Researcher: The target is a sulfotransferase from a Chloroflexota bacterium, and the sequence may be only one domain of it. Every structure and binding effect we discuss is computed, not measured, so each is a prediction.
Target sequence: MPERPPLHREIPPPECPPGWRTGPPDFIGVGTQKSGTSWWWALLAAHPGVEGSAHAKELHFLSRFQHRPMNDDDVAEYHRHFPRPPGLLAGEWTPRYMAIPSVAEAIQRAAPEARLVAILRDPVERYRSGLSQWYVTRRRTGRPPEDERGESEAVERGLYARQLERLIGRFGRDRLLVLQFERCLSEPADQYGRTLSFLGLPQWLPEPEVMRLPVNTTTVGKTDLDPEQHRRLVDGYQADVARLKDIVPDLDLTLWPDFGHL
Starting minibinder, the first best design so far: DEELEEIYEKAKEKFDKWLERRAKKPGFSEKTAKVYYFLFDVAFEEFKREAEEFEDDFDPDDLLDELSEMLGFSED

Researcher: The first candidate combines Ser29→Lys + Met70→Phe. The binder's Ser29, in a loop, hydrogen-bonds to the target's Glu207, while Met70, on helix 3, only grazes Pro214. Is binding to the target diminished in this variant?

Modeller: Yes, strongly diminished, by prediction, so neither substitution is carried forward. Lys29 rests against Glu207 without the hydrogen bond, and Phe70 now contacts the target's Ser38. Nearby, the binder's Thr32 and Lys34 lose hydrogen bonds to the target's backbone. Those losses may contribute, but the two substitutions can't be separated.

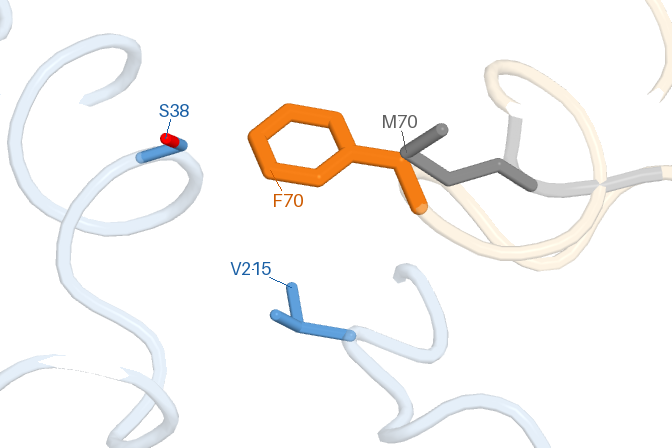
Met70→Phe, with the old side chain in gray, the new one in orange, and the target's Ser38 and Val215 in blue. In every panel, a dashed line is a polar contact in that particular model; the text goes by what most predictions agree on, which may be fewer bonds.

Researcher: Next is Lys31→Tyr + Phe38→Val + Glu45→Gln, all on helix 2. Lys31 lies against the target's Trp204 and Pro206 and hydrogen-bonds to the backbone of Leu205. Phe38 sits among Ala42, Ala45, Ala46 and Gly52, and Glu45 is just within reach of His55. What is the expected binding outcome?

Modeller: Probably improved binding, and all three are carried forward. Tyr31 keeps Trp204 and Pro206, adds Leu43, Ala46 and His47, and hydrogen-bonds to Tyr192 and the backbone of Leu43. Val38 keeps only Ala42 and Ala45; Gln45 still has no firm contact. A plausible reason is that tyrosine, both aromatic and polar, suits this mixed surface better than lysine, though the set doesn't isolate it.

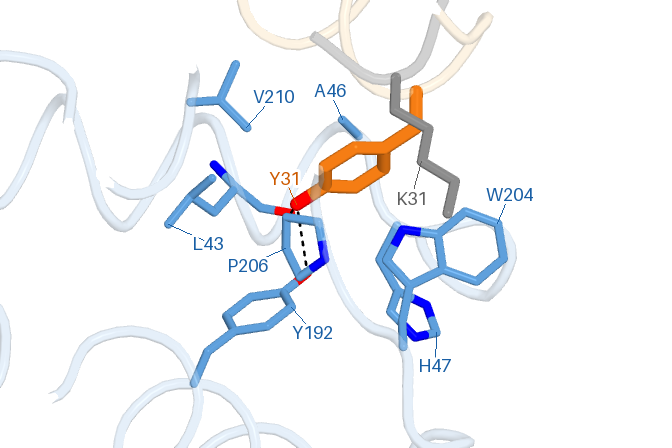
Lys31→Tyr beside the target's Leu43, Ala46, His47, Tyr192, Trp204, Pro206 and Val210.

Researcher: Now Gly27→Asp + Leu39→Phe + Glu69→Leu. The binder's Gly27 skims the target's Glu207, Leu39 packs against Ser38 and Ala42, and Glu69 touches Thr217. Real talk, is this bad news for binding?

Modeller: Yes, predicted binding suffers, and the best design so far stands. Phe39 actually gains contacts, with Trp39 and Leu213 joining Ser38 and Ala42. Leu69 loses its steady contact, and Asp27 remains near Glu207. Placing an acid by that glutamate may be unfavorable, but no single substitution can be blamed.

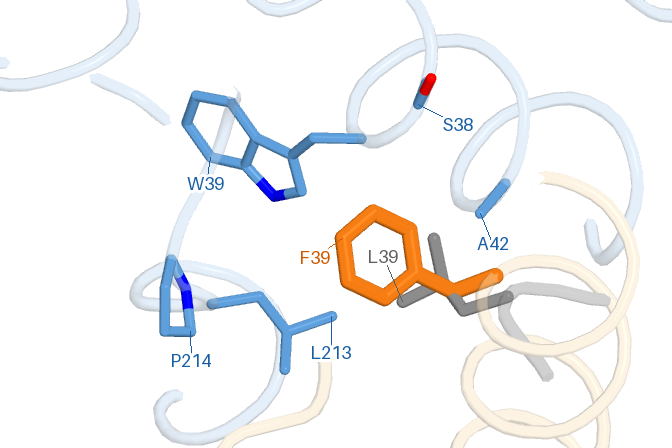
Leu39→Phe beside the target's Ser38, Trp39, Ala42, Leu213 and Pro214.

Researcher: The next candidate is Glu46→Asp + Glu52→Ile + Glu69→Tyr. Glu46 sits near the target's Glu58, a like charge. Glu52 forms a salt bridge with Arg9, and Glu69 rests on Thr217. Is binding diminished in this one?

Modeller: No, it is predicted to be about the same, so nothing is carried forward. Asp46 still faces Glu58, and Ile52 gives up the Arg9 salt bridge. Tyr69 spreads over Thr217, Thr218 and Thr219 and hydrogen-bonds to the backbone of Thr218. Its gains may offset the lost charge pair, but that is only an inference.

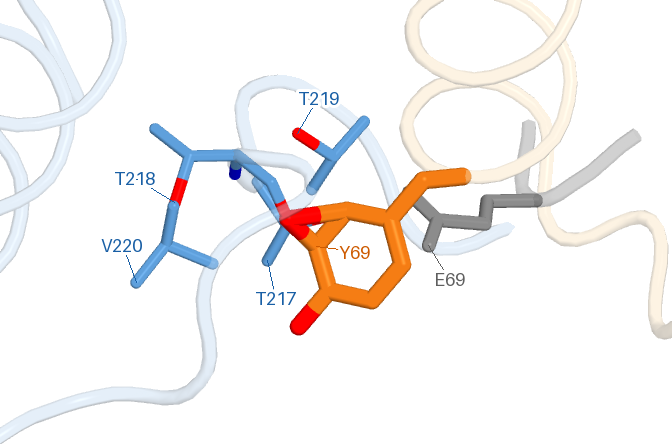
Glu69→Tyr beside the target's Thr217, Thr218, Thr219 and Val220.

Researcher: Then Phe28→Tyr + Phe54→Tyr + Met70→Leu. The binder's Phe28 brushes the target's Glu207 and Glu209, Phe54 packs on Thr141 and Arg143, and Met70 brushes Leu213. What outcome is expected?

Modeller: Probably unchanged binding, leaving the best design so far as it was. Tyr54 keeps Thr141 and Arg143 and adds Thr137. Tyr28 still only grazes Glu207, and Leu70 grazes Thr217. Tyrosine preserves the aromatic ring at position 54, which fits the small effect.

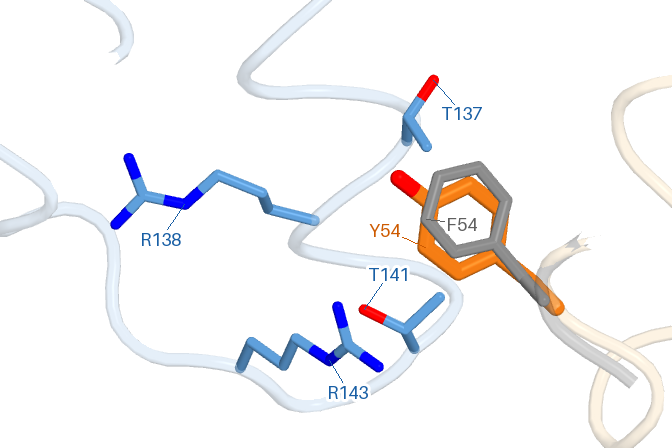
Phe54→Tyr beside the target's Thr137, Arg138, Thr141 and Arg143.

Researcher: What about Glu50→Tyr + Leu71→Met? The binder's Glu50 makes a salt bridge with the target's Arg140, and Leu71 lightly touches Leu213. Is that pair bad news?

Modeller: It's neutral news: the model expects about the same binding, and neither is kept. Tyr50 swaps the salt bridge for packing on Gln133, while Met71 has only light contact with Leu213 and Pro214. The new packing may compensate for the lost charge pairing.

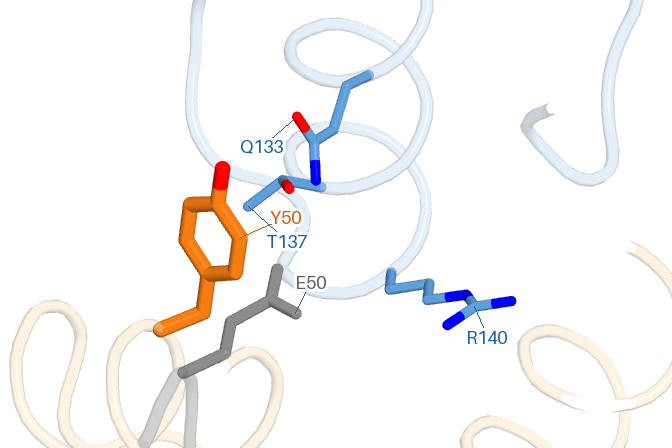
Glu50→Tyr beside the target's Gln133, Thr137 and Arg140.

Researcher: Next, Asp65→Glu + Leu71→Thr, both on helix 3. Asp65 has no steady target contact, and Leu71 again only grazes Leu213. Is binding to the target diminished?

Modeller: No, it is predicted to be enhanced, and both substitutions are carried forward. Yet Glu65 still makes no steady contact, and Thr71 touches Leu213 as lightly as leucine did. Elsewhere, the binder's Phe28 now packs on the target's Glu209 and Met70 on Ser38, while Tyr36 loses Val210. These modest shifts don't clearly explain the gain.

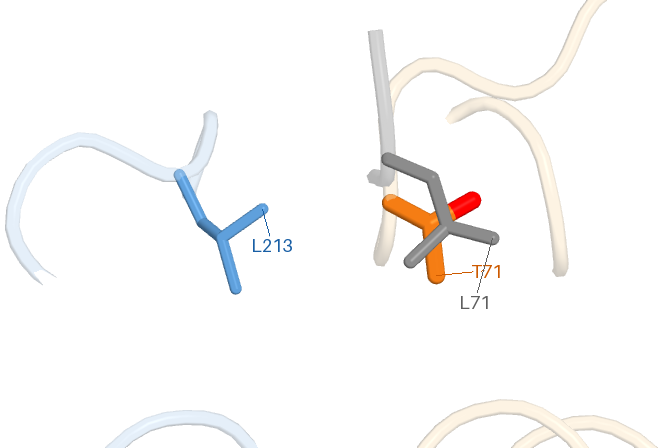
Leu71→Thr beside the target's Leu213.

Researcher: From that new best design so far, consider Gly27→Ser + Glu53→Asn + Glu65→Val. Gly27 grazes the target's Glu207, Glu53 forms a salt bridge with Arg4, and Glu65 touches nothing steadily. What is the expected outcome?

Modeller: Probably much diminished binding, so all three are dropped. None of the new residues has a steady target contact, and the binder's whole placement shifts. Asn53 can't replace the charge pairing with Arg4, which may matter here, but the three changes come together.

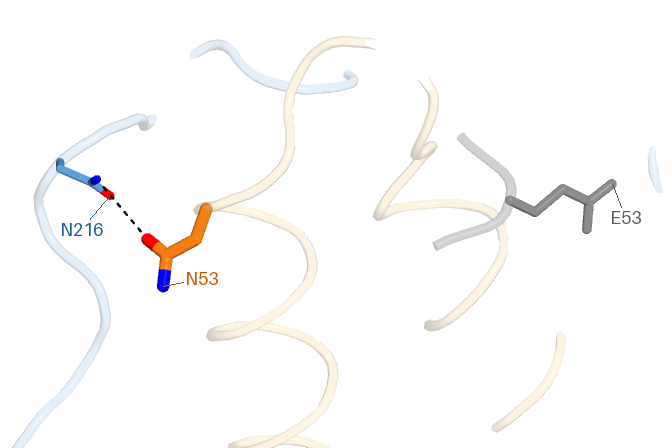
Glu53→Asn, with the old binder laid onto the new pose, and the target's Asn216.

Researcher: Now Asp41→Glu + Glu69→Lys + Met70→Leu. The binder's Asp41 packs on the target's Ala54, Glu69 skims Thr217, and Met70 packs on Ser38. Real talk, is this trio bad news for binding?

Modeller: No, it's predicted to be neutral, and the best design so far is unchanged. Glu41 keeps Ala54. Lys69 gains a hydrogen bond from its own backbone to Thr217 but comes near the target's Lys34, a like charge. Leu70 only grazes Ser38, Leu213 and Thr217. Small gains and losses may cancel.

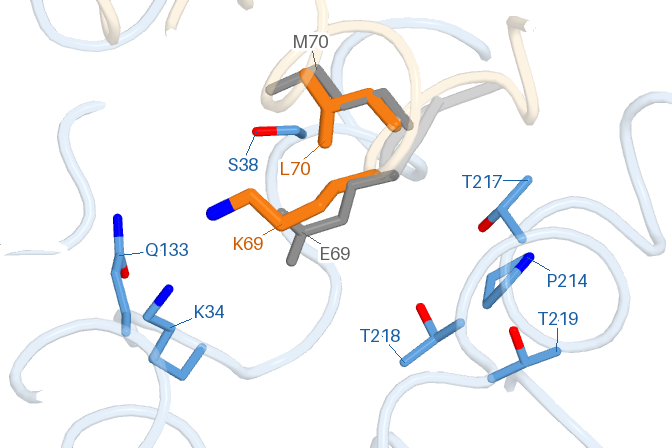
Glu69→Lys and Met70→Leu beside the target's Lys34, Ser38, Gln133, Pro214, Thr217, Thr218 and Thr219.

Researcher: Then Phe28→Leu + Glu69→Lys. Phe28 packs on the target's Glu209, and Glu69 barely reaches Thr217. Is binding diminished with this pair?

Modeller: No, the prediction is essentially undiminished binding, with no gain to carry forward. Leu28 holds Glu209 only loosely, and the backbone of residue 69 hydrogen-bonds to Thr217. The limited effect suggests that an aromatic ring at position 28 isn't essential.

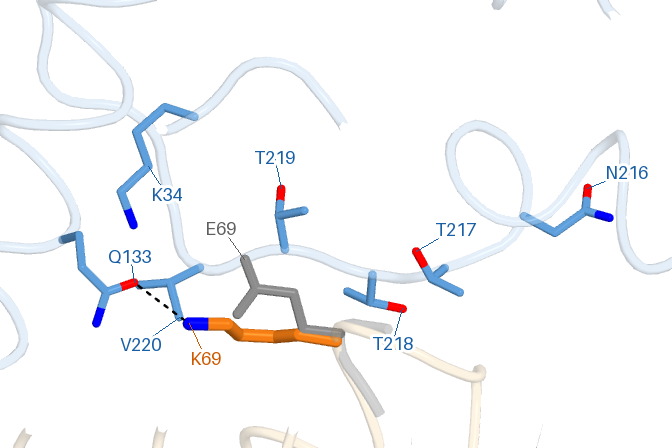
Glu69→Lys beside the target's Lys34, Gln133, Asn216, Thr217, Thr218, Thr219 and Val220.

Researcher: What about Thr32→Ser + Glu69→Lys + Met70→Leu? The binder's Thr32 hydrogen-bonds to the target's Glu207 and packs on Val210. Glu69 grazes Thr217, and Met70 packs on Ser38. What outcome is expected?

Modeller: Probably unchanged binding, so this set isn't adopted either. Ser32 keeps the Glu207 hydrogen bond but loses Val210, which the binder's Tyr31 and Tyr36 now contact instead. Lys69 and Leu70 have only light contacts. Serine retains threonine's hydroxyl, which probably helps it substitute.

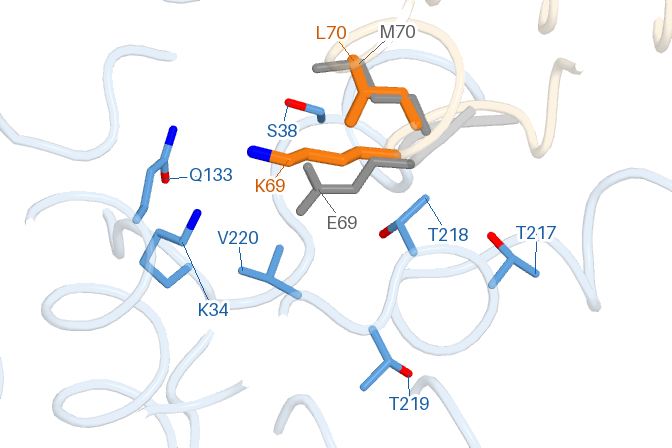
Glu69→Lys and Met70→Leu beside the target's Lys34, Ser38, Gln133, Thr217, Thr218, Thr219 and Val220.

Researcher: Next is Phe54→Met + Glu69→Asn + Thr71→Glu. Phe54 packs on the target's Trp134, Thr137 and Thr141; Glu69 and Thr71 graze Thr217 and Leu213. Is that bad news?

Modeller: Yes, binding is predicted to suffer, and none of the three is kept. Met54 contacts Arg140 and Thr141 but loses Trp134 and Thr137. Asn69 only brushes Thr219, and Glu71 has no steady contact. Losing the aromatic ring at 54 may contribute, but it isn't tested alone.

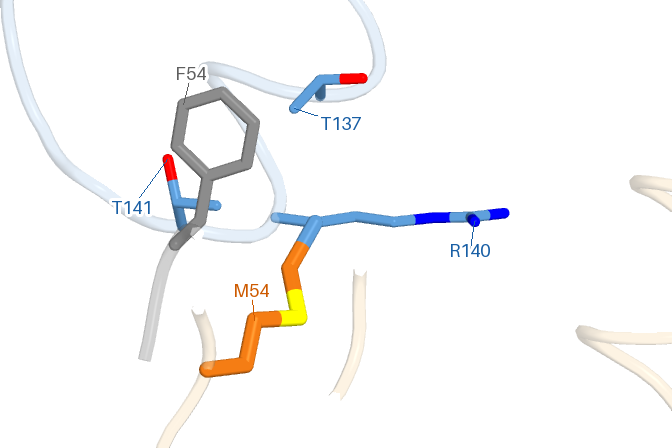
Phe54→Met, with the old binder laid onto the new pose, and the target's Thr137, Arg140 and Thr141.

Researcher: Consider Phe28→Leu + Phe54→Tyr. In the best design so far, Phe28 packs on the target's Glu209 and Phe54 on Trp134, Thr137 and Thr141. Is binding diminished in that variant?

Modeller: No, it is predicted to be about the same, so the best design so far stays. Leu28 only grazes Glu209, and Tyr54 now packs on Arg143 instead of its former neighbors. Keeping an aromatic side chain at 54 may limit the cost of that move.

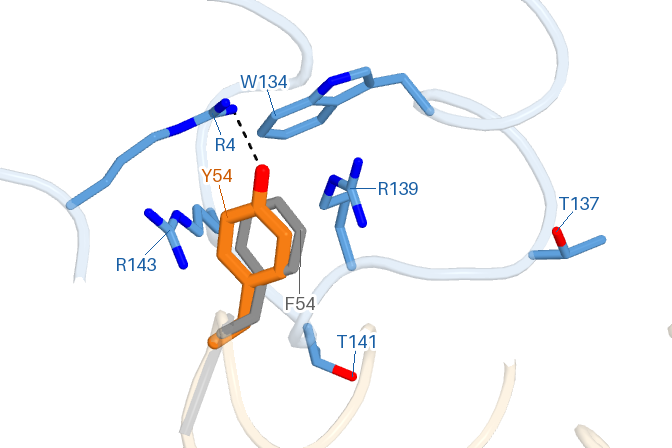
Phe54→Tyr beside the target's Arg4, Trp134, Thr137, Arg139, Thr141 and Arg143.

Researcher: Now Asp62→Trp + Glu69→Gly + Thr71→Trp on helix 3. Asp62 makes a salt bridge with the target's Arg140, Glu69 grazes Thr217, and Thr71 grazes Leu213. What is the expected outcome?

Modeller: Probably diminished binding, and the set is rejected. The binder shifts on the target. Trp62 still packs on Arg140, without the salt bridge; Gly69 brushes Val215 and Asn216, and Trp71 packs on Pro214. Added aromatic contact evidently doesn't make up for the rest, perhaps including the lost charge pair.

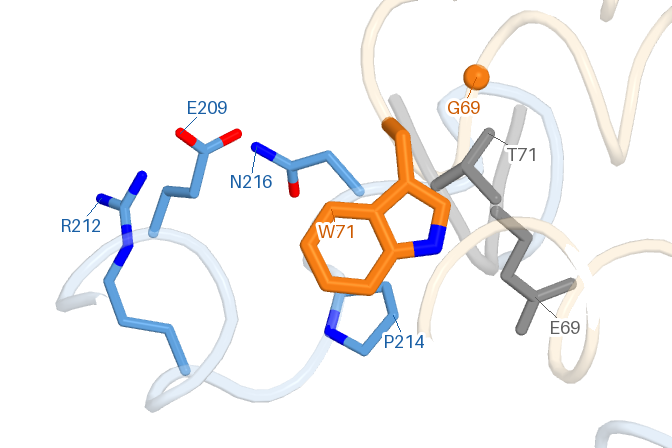
Glu69→Gly and Thr71→Trp, with the old binder laid onto the new pose, and the target's Glu209, Arg212, Pro214 and Asn216.

Researcher: Then Thr32→Ser + Asp41→Glu + Glu53→Ser. Thr32 bonds to the target's Glu207 and packs on Val210, Asp41 packs on Ala54, and Glu53 pairs with Arg4. Real talk, does this hurt binding?

Modeller: No, the predicted effect is neutral, and nothing is carried forward. Ser32 keeps Glu207, Glu41 keeps Ala54, and Ser53 trades the Arg4 salt bridge for a faint touch on Pro6. That salt bridge therefore seems dispensable, at least in this combination.

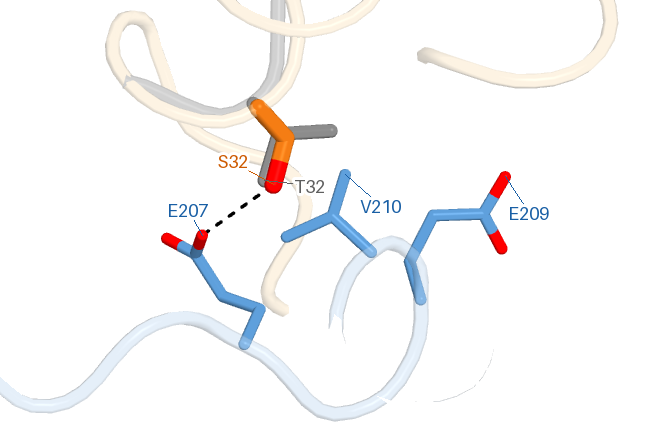
Thr32→Ser beside the target's Glu207, Glu209 and Val210.

Researcher: What about Arg22→Ser + Val35→Trp + Phe54→Leu? Arg22 forms a salt bridge with the target's Glu209. Val35 packs on Ala42, Leu43 and Val210, and Phe54 on Trp134, Thr137 and Thr141. Is binding diminished?

Modeller: Yes, strongly, according to the prediction, so all three are left out. Ser22 has no steady contact, and Leu54 keeps only Thr137. Trp35 adds Trp39 and Pro214 to its old neighbors, so extra contact there doesn't rescue the set. The lost charge pair and the lost aromatic ring are both possible causes.

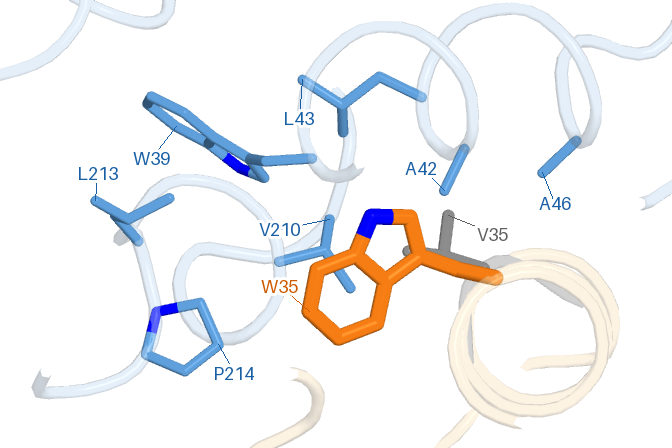
Val35→Trp beside the target's Trp39, Ala42, Leu43, Ala46, Val210, Leu213 and Pro214.

Researcher: Next, Arg49→Phe + Glu69→Asp. The binder's Arg49 packs on the target's Leu7 and Glu58, and Glu69 skims Thr217. What is expected here?

Modeller: Probably unchanged binding, and the best design so far remains in place. Phe49 moves its packing to Arg9, and Asp69 makes a backbone hydrogen bond to Thr217. The new contacts may balance the lost ones, so arginine doesn't look essential at 49.

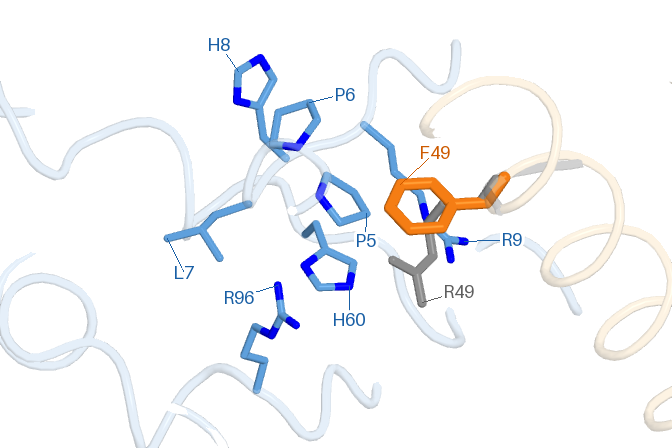
Arg49→Phe beside the target's Pro5, Pro6, Leu7, His8, Arg9, His60 and Arg96.

Researcher: And Phe54→Thr + Thr71→Leu? Phe54 packs on the target's Trp134, Thr137 and Thr141, while Thr71 grazes Leu213. Is this pair bad news?

Modeller: Yes, predicted binding suffers, and neither is adopted. Thr54 reaches only Thr141, and Leu71 has no steady contact. The binder's Asp62 also loses its salt bridge with Arg140, and Met70 loses Ser38. The much smaller side chain at 54 is a likely contributor, though not an isolated one.

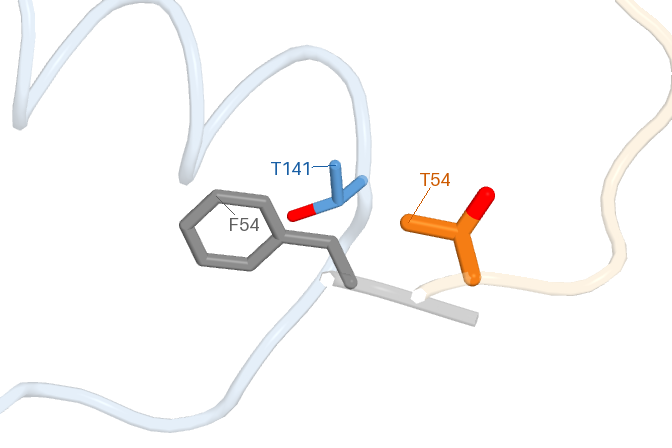
Phe54→Thr, with the old binder laid onto the new pose, and the target's Thr141.

Researcher: Which design is the overall best, then?

Modeller: The one carrying Lys31→Tyr + Phe38→Val + Glu45→Gln + Asp65→Glu + Leu71→Thr. It is predicted to bind far better than the starting design.
Final sequence: DEELEEIYEKAKEKFDKWLERRAKKPGFSEYTAKVYYVLFDVAFQEFKREAEEFEDDFDPDDLLEELSEMTGFSED

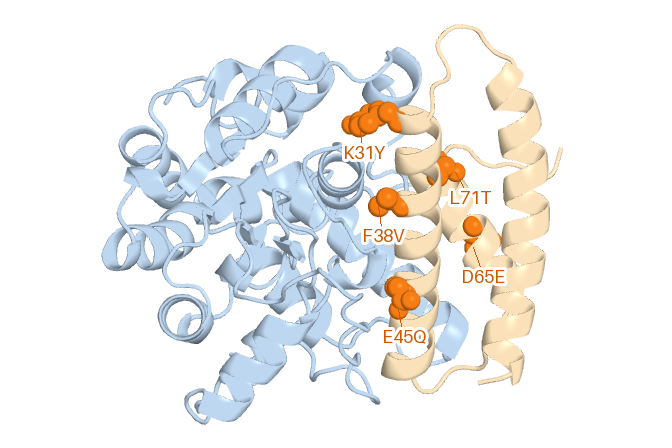
The whole final complex, with the target in pale blue, the binder in pale orange, and the side chains that differ from the start as orange spheres.

Researcher: So what does this target want from a binder?

Modeller: The predictions favor a helix 2 that sets modest nonpolar side chains against the target's Ala42, Leu43, Ala45 and Val210: Val35, Val38 and Leu39. Larger aromatics at 35 and 39 gain contacts but appear only in weaker sets. Tyr31 combines packing on Trp204 and Pro206 with hydrogen bonds, while Tyr36 packs on Leu213 and bonds to Glu209.

Position 54 favors an aromatic: tyrosine is tolerated twice, while methionine, leucine and threonine appear only in weaker sets, always with other changes.

For charge, Arg22 suits Glu209 and Asp62 suits Arg140; losing either coincides with weaker predicted binding, though never alone. A hydroxyl at 32 suits Glu207, and serine serves there as well as threonine. Not every salt bridge matters equally, since those from positions 50, 52 and 53 can each go in a candidate predicted to hold steady.

Researcher: And what should be avoided?

Modeller: Be wary of changing Ser29 or Gly27, which appear only in weaker sets when altered, and of assuming that more contact means better binding. At the edge, position 69 tolerates lysine, tyrosine or aspartate. Thr71 belongs to an improved pair, but its light contacts don't explain why.